Engineer: A phenylalanine juts from a helix in the middle of this site, on a bacterial YCII-related domain-containing protein. The binder is a nanobody, numbered sequentially along its chain.

Target: MQFMLQYYYDPTTQPAEDSPEAACEFQEWMARAKAMAEAGVSVAGAPLLPPETATTIRKTRGSFTTTDGPFAETKEVLGGFDLIEVADLDAALEWARNVPGDSGTVEVRPVMNLDDLG

Starting nanobody: QVQLVESGGGLVQAGGSLRLSCAASGSTFNSYITGWYRQAPGKERELVAAIFRGGIIVYADSVKGRFTISRDNAKNTVYLQMNSLKPEDTAVYYCNFQPRPRVFGSGLGAGYWGKGTPVTVSS

Backbone model:
């Protein structure tokens, strides 16, 4: 079964960029990424650039508006994602609980099985 | 557009040394994390060493004491001095420049990647 793991963070509670805590967290993310790939569960994943680099297109009745930034301003912002292939939701939640850092949010969402559509 | 070019790889005997270089063009002056990664045949790419903008350095446990990362900001170049090389160090070595202090997800380093320089350590 495939699951989307979406990683959110609060920009106001991050460790200082030049701190030992930030360096340790970076190493933990790299180790986790390697562990997921070695377990054969990694389908796709990437860290995202900051939300101010986003561009939002809104289509309404065939007309488009374009705005800089994410479609909504939120306290927690999307920082990255993983698409994983695991046996079930419990396996996906195990990977979700194993994220680095002291705080943050992981949304785990099952991916629709396209074979059922076709 | 940022371009990264690695050099300095090659064939070396166990116990030998190599010095890798990664030269960057473009706006790499603002890189938050600059690092070296490696990928052995049939294995996943792994972190070897990284240097943060403020000077904090991290190493993989397998290379501590043998490898030294350094950076020349005036030349936009990062180096990896590899001493006491072992056959298990055989891999393609990649440099990476990251424009952010934080990385979330399974992707091994967002930002700009070089094409890699092969290193072979014979026994």
């Amino acid at each position: 079964m495939q699951f989307m793991l979406q990683y959110y963070y609060d920009p106001t509670t991050q460790p200082a960029e030049d701190s030992p805590e930030a360096a340790c967290e970076f190493q933990e993310w790299m180790a986790r990424a390697k562990a997921m790939a070695e377990a054969g569960v990694s389908v796709a994943g990437a860290p995202l650039l900051p939300p101010e680099t986003a561009t939002t297109i809104r289509k309404t009745r065939g007309s488009f508006t374009t705005t800089d930034g994410p479609f909504a301003e939120t306290k927690e912002v999307l920082g990255g994602f993983d698409l994983i292939e695991v046996a079930d939701l419990d396996a996906a939640l195990e990977w979700a609980r194993n994220v680095p850092g002291d705080s943050g949010t992981v949304e785990v969402r099952p991916v629709m099985n396209l074979d059922d559509l076709g | 557009q940022v371009q990264l070019v690695e050099s300095g790889g090659g064939l070396v005997q166990a116990g030998g040394s190599l010095r890798l270089s990664c030269a960057a063009s473009g706006s790499t002056f603002n890189s938050y994390i600059t690092g070296w990664y490696r990928q052995a045949p049939g294995k996943e790419r792994e972190l070897v060493a990284a240097i943060f903008r403020g000077g904090i350095i991290v190493y993989a446990d397998s290379v501590k004491g043998r490898f030294t990362i350094s950076r020349d900001n005036a030349k936009n170049t990062v180096y990896l001095q590899m001493n006491s090389l072992k056959p298990e160090d055989t891999a393609v070595y990649y440099c990476n420049f990251q424009p952010r202090p934080r990385v979330f997800g399974s992707g091994l380093g967002a930002g700009y990647w070089g094409k890699g320089t092969p290193v072979t350590v014979s026994s």

What surrounds that ring?

Analyst: Target Phe26 shares its helix with Trp29 and Met30, flanked by strands and an acidic loop. All structures and binding outcomes here are computed, with no experimental measurement behind them.

Engineer: The first round is Val58Ile, in CDR2. How does it fare?

Analyst: It ties with the starting design by the score. Valine rests against target Ala23 and Gln27, while the longer isoleucine touches Phe26 and Gln27. One nonpolar contact replaces another, and valine stays.

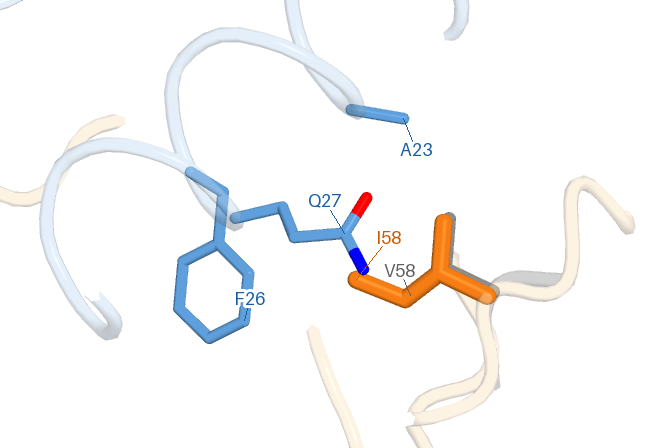
Val58Ile beside target Ala23, Phe26 and Gln27, with the old side chain gray, the new one orange and target residues blue. Each close-up shows one of several predicted models, with close polar atoms joined by dashes; some don't hold up in repeat predictions, and the text doesn't count them.

Engineer: What about Tyr32Arg+Phe104Tyr, in CDR1 and CDR3?

Analyst: That is a predicted gain, and it becomes the incumbent. Tyr32 only lay against target Glu17, whereas arginine forms a salt bridge with it. Tyr104 keeps the ring's contacts with target Tyr9, Trp29 and Gly79 and adds a hydrogen bond to Gln14. Binder Arg100 and Arg102 also pick up hydrogen bonds to the target backbone. This round cannot divide the credit.

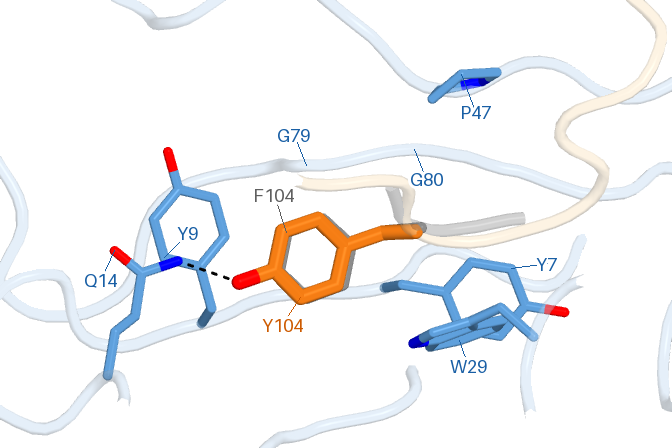
Phe104Tyr among target Tyr9, Gln14, Trp29 and Gly79.

Engineer: And Tyr104Ser?

Analyst: It is a poorer predicted binder. Serine still touches target Trp29 and Gly79 but reaches neither Tyr9 nor Gln14, and the two new backbone bonds disappear. The pocket probably needs a ring's bulk.

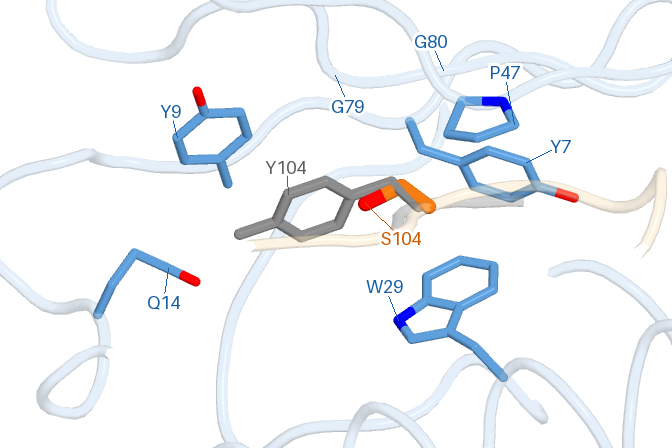
Tyr104Ser with target Tyr9, Gln14, Trp29 and Gly79.

Engineer: Next door in CDR3, what does Val103Thr do?

Analyst: It brings a predicted loss. Threonine keeps valine's packing on target Phe26 and Pro47 and its backbone hydrogen bond to Trp29, and even adds Met30. The contacts alone don't explain this, though burying a hydroxyl among nonpolar groups may be costly.

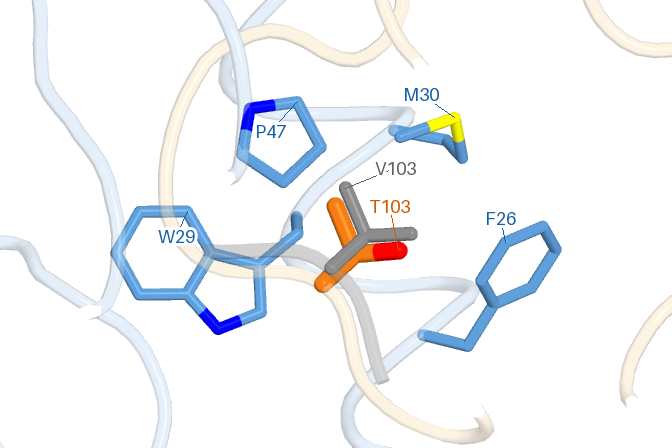
Val103Thr amid target Phe26, Trp29, Met30 and Pro47.

Engineer: How about Gly105Arg+Gly107Asn, in the same loop?

Analyst: The pair is far inferior by the score. Both glycines only grazed the target. Arginine now presses on target Tyr7, Ala46 and Pro47, asparagine makes just glancing contacts, and binder Tyr104 loses its packing on target Trp29. Large polar groups may displace a closely fitted loop, but either mutation could be responsible.

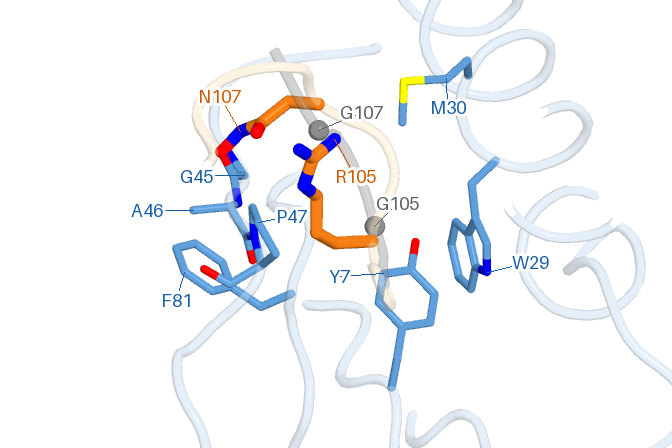
Gly105Arg+Gly107Asn near target Tyr7, Trp29, Met30, Ala46 and Pro47.

Engineer: Arg102Lys keeps the positive charge. What happens?

Analyst: The result is a poorer predicted binder. Arginine lies along target Gln14 and hydrogen-bonds to the backbone of Pro15. Lysine gives up that bond for one to Gln14 and a salt bridge with Glu25. Arginine's broad, flat head may suit this loop better than a single amino group.

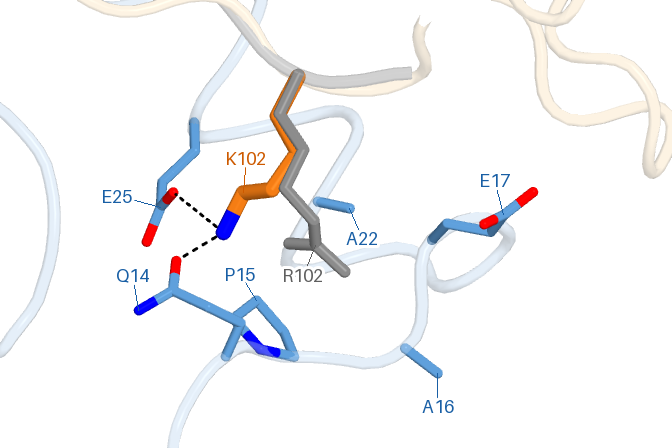
Arg102Lys near target Gln14, Pro15 and Glu25.

Engineer: And Arg100Ser, also in CDR3?

Analyst: A predicted gain, so serine is carried forward. Arginine hydrogen-bonded to target Tyr9 and the Leu48 backbone and packed against Leu49 and Pro50, while serine merely brushes those last two. Lost contacts don't account for an improvement. Perhaps confining a long, charged chain there costs more than its bonds repay.

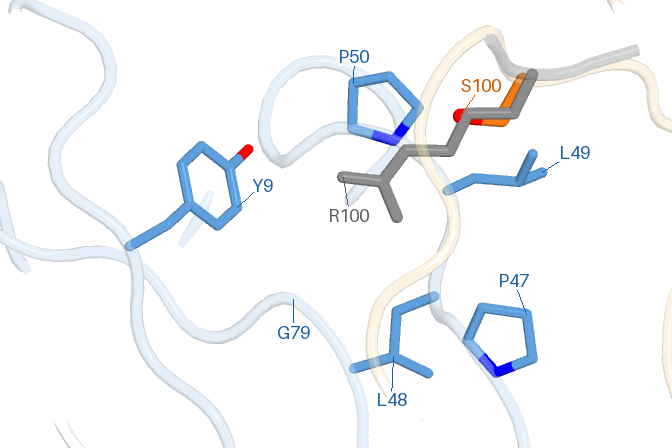
Arg100Ser beside target Tyr9, Leu48, Leu49 and Pro50.

Engineer: What comes of Gln98Leu+Gly107Ala, both in CDR3?

Analyst: This design is superior by the score and takes over as incumbent. Gln98 had no lasting contact, but leucine reaches target Phe26. Alanine's methyl settles against target Met30 and Pro47, which glycine only skimmed. Binder Ser106 also gains a backbone-to-backbone hydrogen bond with target Ala46, though a few packing contacts go elsewhere. Both mutations plausibly fill nonpolar gaps, and neither is isolated.

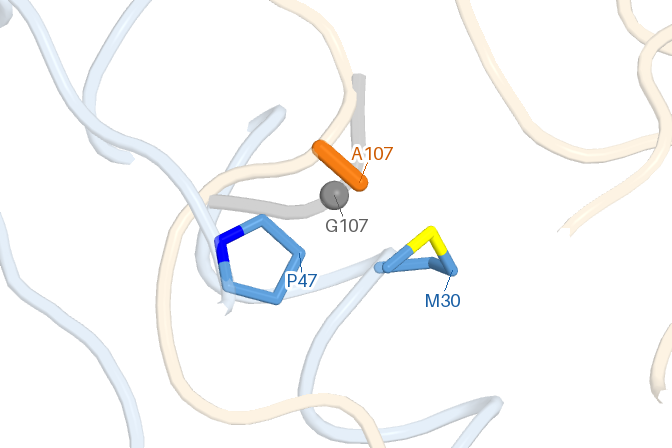
Gly107Ala next to target Met30 and Pro47.

Engineer: Back in CDR1, Ile33Val?

Analyst: No predicted change, so isoleucine remains. Both side chains touch target Phe26, and contacts elsewhere come and go in similar measure. The extra carbon seems dispensable.

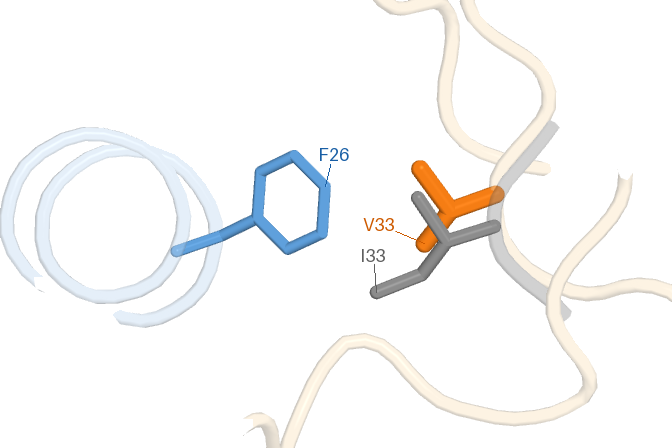
Ile33Val against target Phe26.

Engineer: And its neighbor, with Thr34Lys?

Analyst: The score is essentially level. Neither threonine nor lysine holds a contact with the target, so the added charge has no evident partner. The incumbent stands.

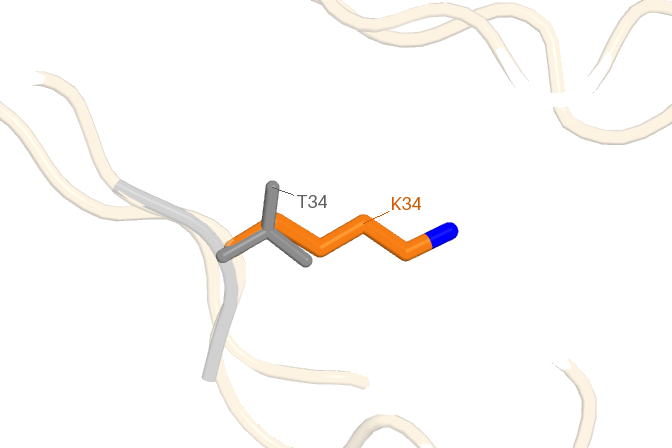
Thr34Lys on the binder, with no target residue close enough to draw.

Engineer: What about Ala50Leu+Leu108Met, in CDR2 and CDR3?

Analyst: That is a large predicted loss. Binder Leu50 packs against target Phe26, which alanine hardly reached. But Leu108 covered target Met30, Ala33 and Lys34, and methionine only grazes Met30. Framework Glu44 and Glu46 also lose their packing on that end of the target helix. Crowding at 50 or a poorer fit at 108 could each shift the helix away.

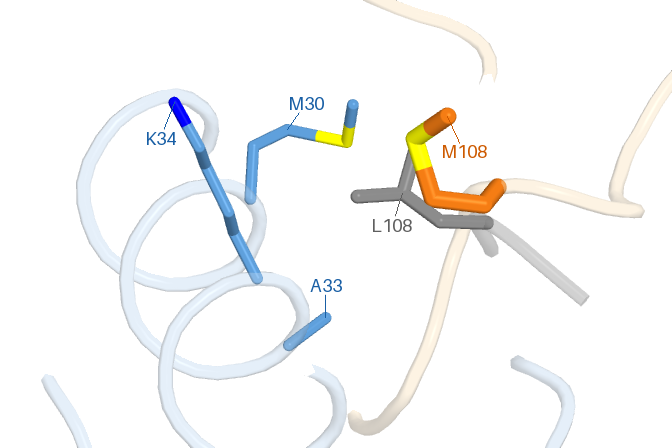
Leu108Met by target Met30, Ala33 and Lys34.

Engineer: How does Leu98Met+Pro99Gln compare?

Analyst: It is about even by the score and is not kept. Methionine covers target Phe26 as leucine does, while glutamine loosens proline's contact with target Leu49. Both positions look tolerant, unless the effects cancel.

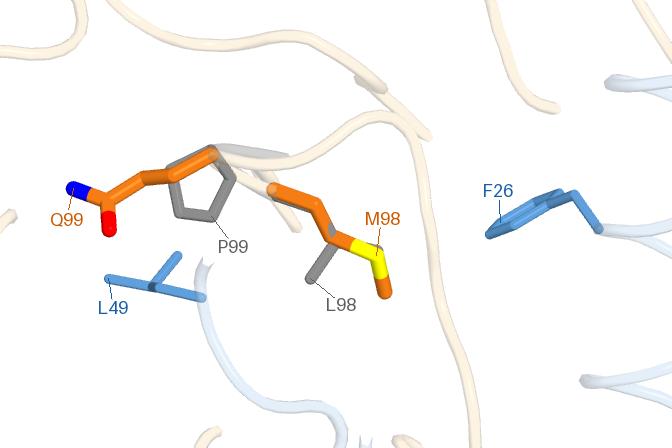
Leu98Met+Pro99Gln with target Phe26 and Leu49.

Engineer: What if the original ring returns, with Tyr104Phe?

Analyst: It is an equally good predicted binder, and tyrosine stays. Phenylalanine retains target Tyr9, Trp29 and Gly79, losing the Gln14 hydrogen bond, and binder Ser106 loses its bond to target Ala46. Set beside the serine result, this suggests the ring matters more than the hydroxyl. It also hints that Arg32 drove the earlier paired gain, although the background has since changed.

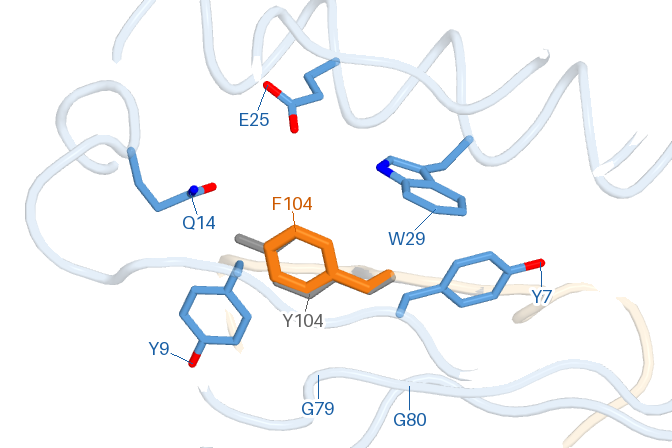
Tyr104Phe among target Tyr9, Gln14, Trp29 and Gly79.

Engineer: And Gly54Ala, in CDR2?

Analyst: Neither a predicted gain nor a loss. Glycine's backbone hydrogen bond to target Asp18 gives way to alanine's packing on the same residue, apparently a fair exchange. Glycine is retained.

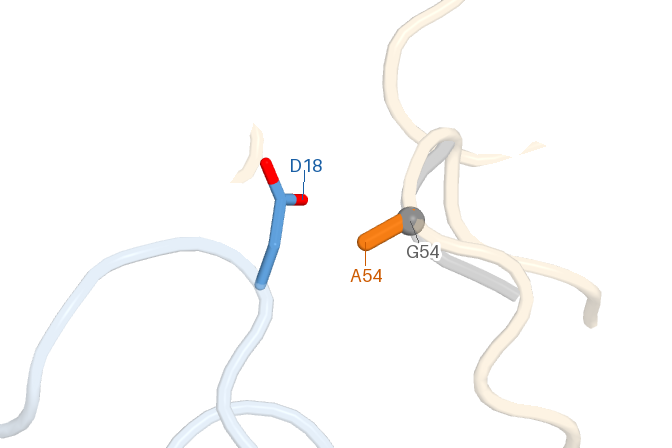
Gly54Ala beside target Asp18.

Engineer: Further along CDR2, Val58His+Tyr59Asn?

Analyst: That pair is inferior by the score. Histidine keeps target Gln27 but loses Ala23, and Asn59 lacks the backbone hydrogen bond Tyr59 made to Gln27. Binder Gly54's bond to target Asp18 goes too. Since isoleucine also gave up Ala23 without penalty, a wider loosening of CDR2 seems the likelier cause.

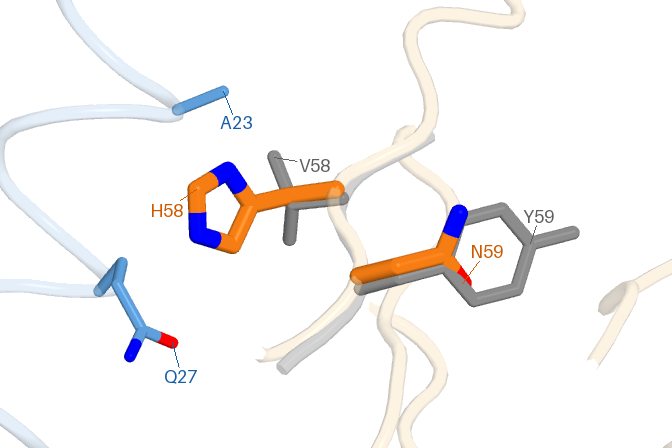
Val58His+Tyr59Asn near target Ala23 and Gln27.

Engineer: What does Thr34Lys+Ala110Val give?

Analyst: It matches the incumbent by the score and is set aside. The binder's Lys34 again finds no partner. In CDR3, valine reaches target Ala46 and Pro47, where alanine had no stable contact. As the lysine alone was neutral, this extra packing seems worth little.

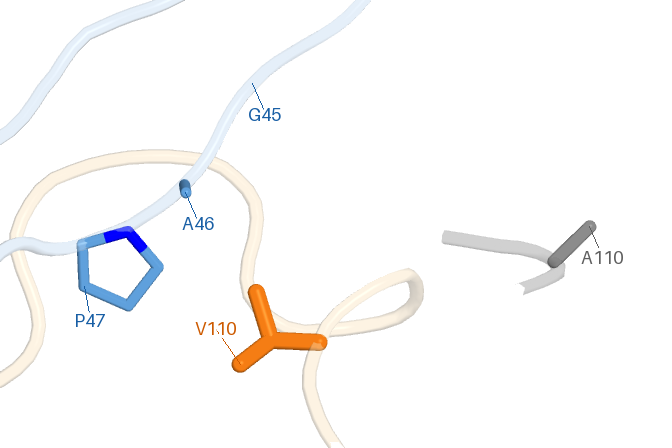
Ala110Val near target Gly45, Ala46 and Pro47, with the old binder laid onto the new pose.

Engineer: And Tyr112Leu, at the end of CDR3?

Analyst: Predicted binding hardly moves, so tyrosine is kept. It only brushed target Ala46, and leucine makes no lasting contact. Binder Ser106's backbone bond to target Ala46 again drops out without evident cost.

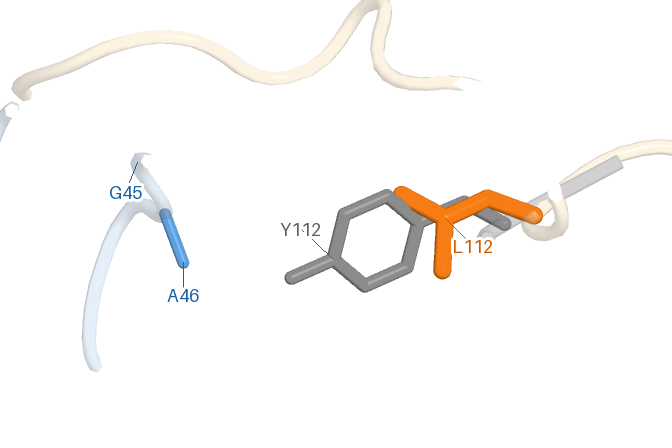
Tyr112Leu near target Gly45 and Ala46.

Engineer: Which design comes out best overall?

Analyst: The one carrying Tyr32Arg+Gln98Leu+Arg100Ser+Phe104Tyr+Gly107Ala. It is a far better predicted binder than the start, and its interface is modelled with confidence.

Its sequence: QVQLVESGGGLVQAGGSLRLSCAASGSTFNSRITGWYRQAPGKERELVAAIFRGGIIVYADSVKGRFTISRDNAKNTVYLQMNSLKPEDTAVYYCNFLPSPRVYGSALGAGYWGKGTPVTVSS

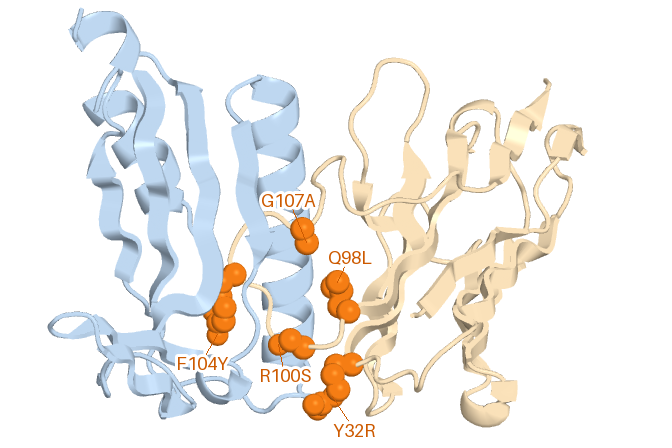
The whole final complex, with the target pale blue, the binder pale orange and side chains that differ from the start as orange spheres.

Engineer: So what does this target want from a binder?

Analyst: The predictions favor fitted nonpolar cover for its helix. Binder Ile33, Leu47, Phe52, Leu98 and Val103 surround target Phe26, while Ala107 and Leu108 cover Met30. Position 104 needs an aromatic ring against target Tyr9 and Trp29, either tyrosine or phenylalanine.

Around that core, they favor binder Arg32 facing target Glu17, Arg102 along target Gln14 and Pro15, and serine over arginine at 100. Binder Ser106 bonds to target Asp82, and binder Glu46 pairs with target Lys34, though neither is varied. Binder positions 34, 110 and 112 seem to offer little.

The predictions argue against threonine at 103, serine at 104 and lysine at 102. As pairs, they disfavor large polar residues at 105 and 107, Leu50 with Met108, and His58 with Asn59. An added contact is worth pursuing mainly where its chemistry fits and the neighboring contacts survive.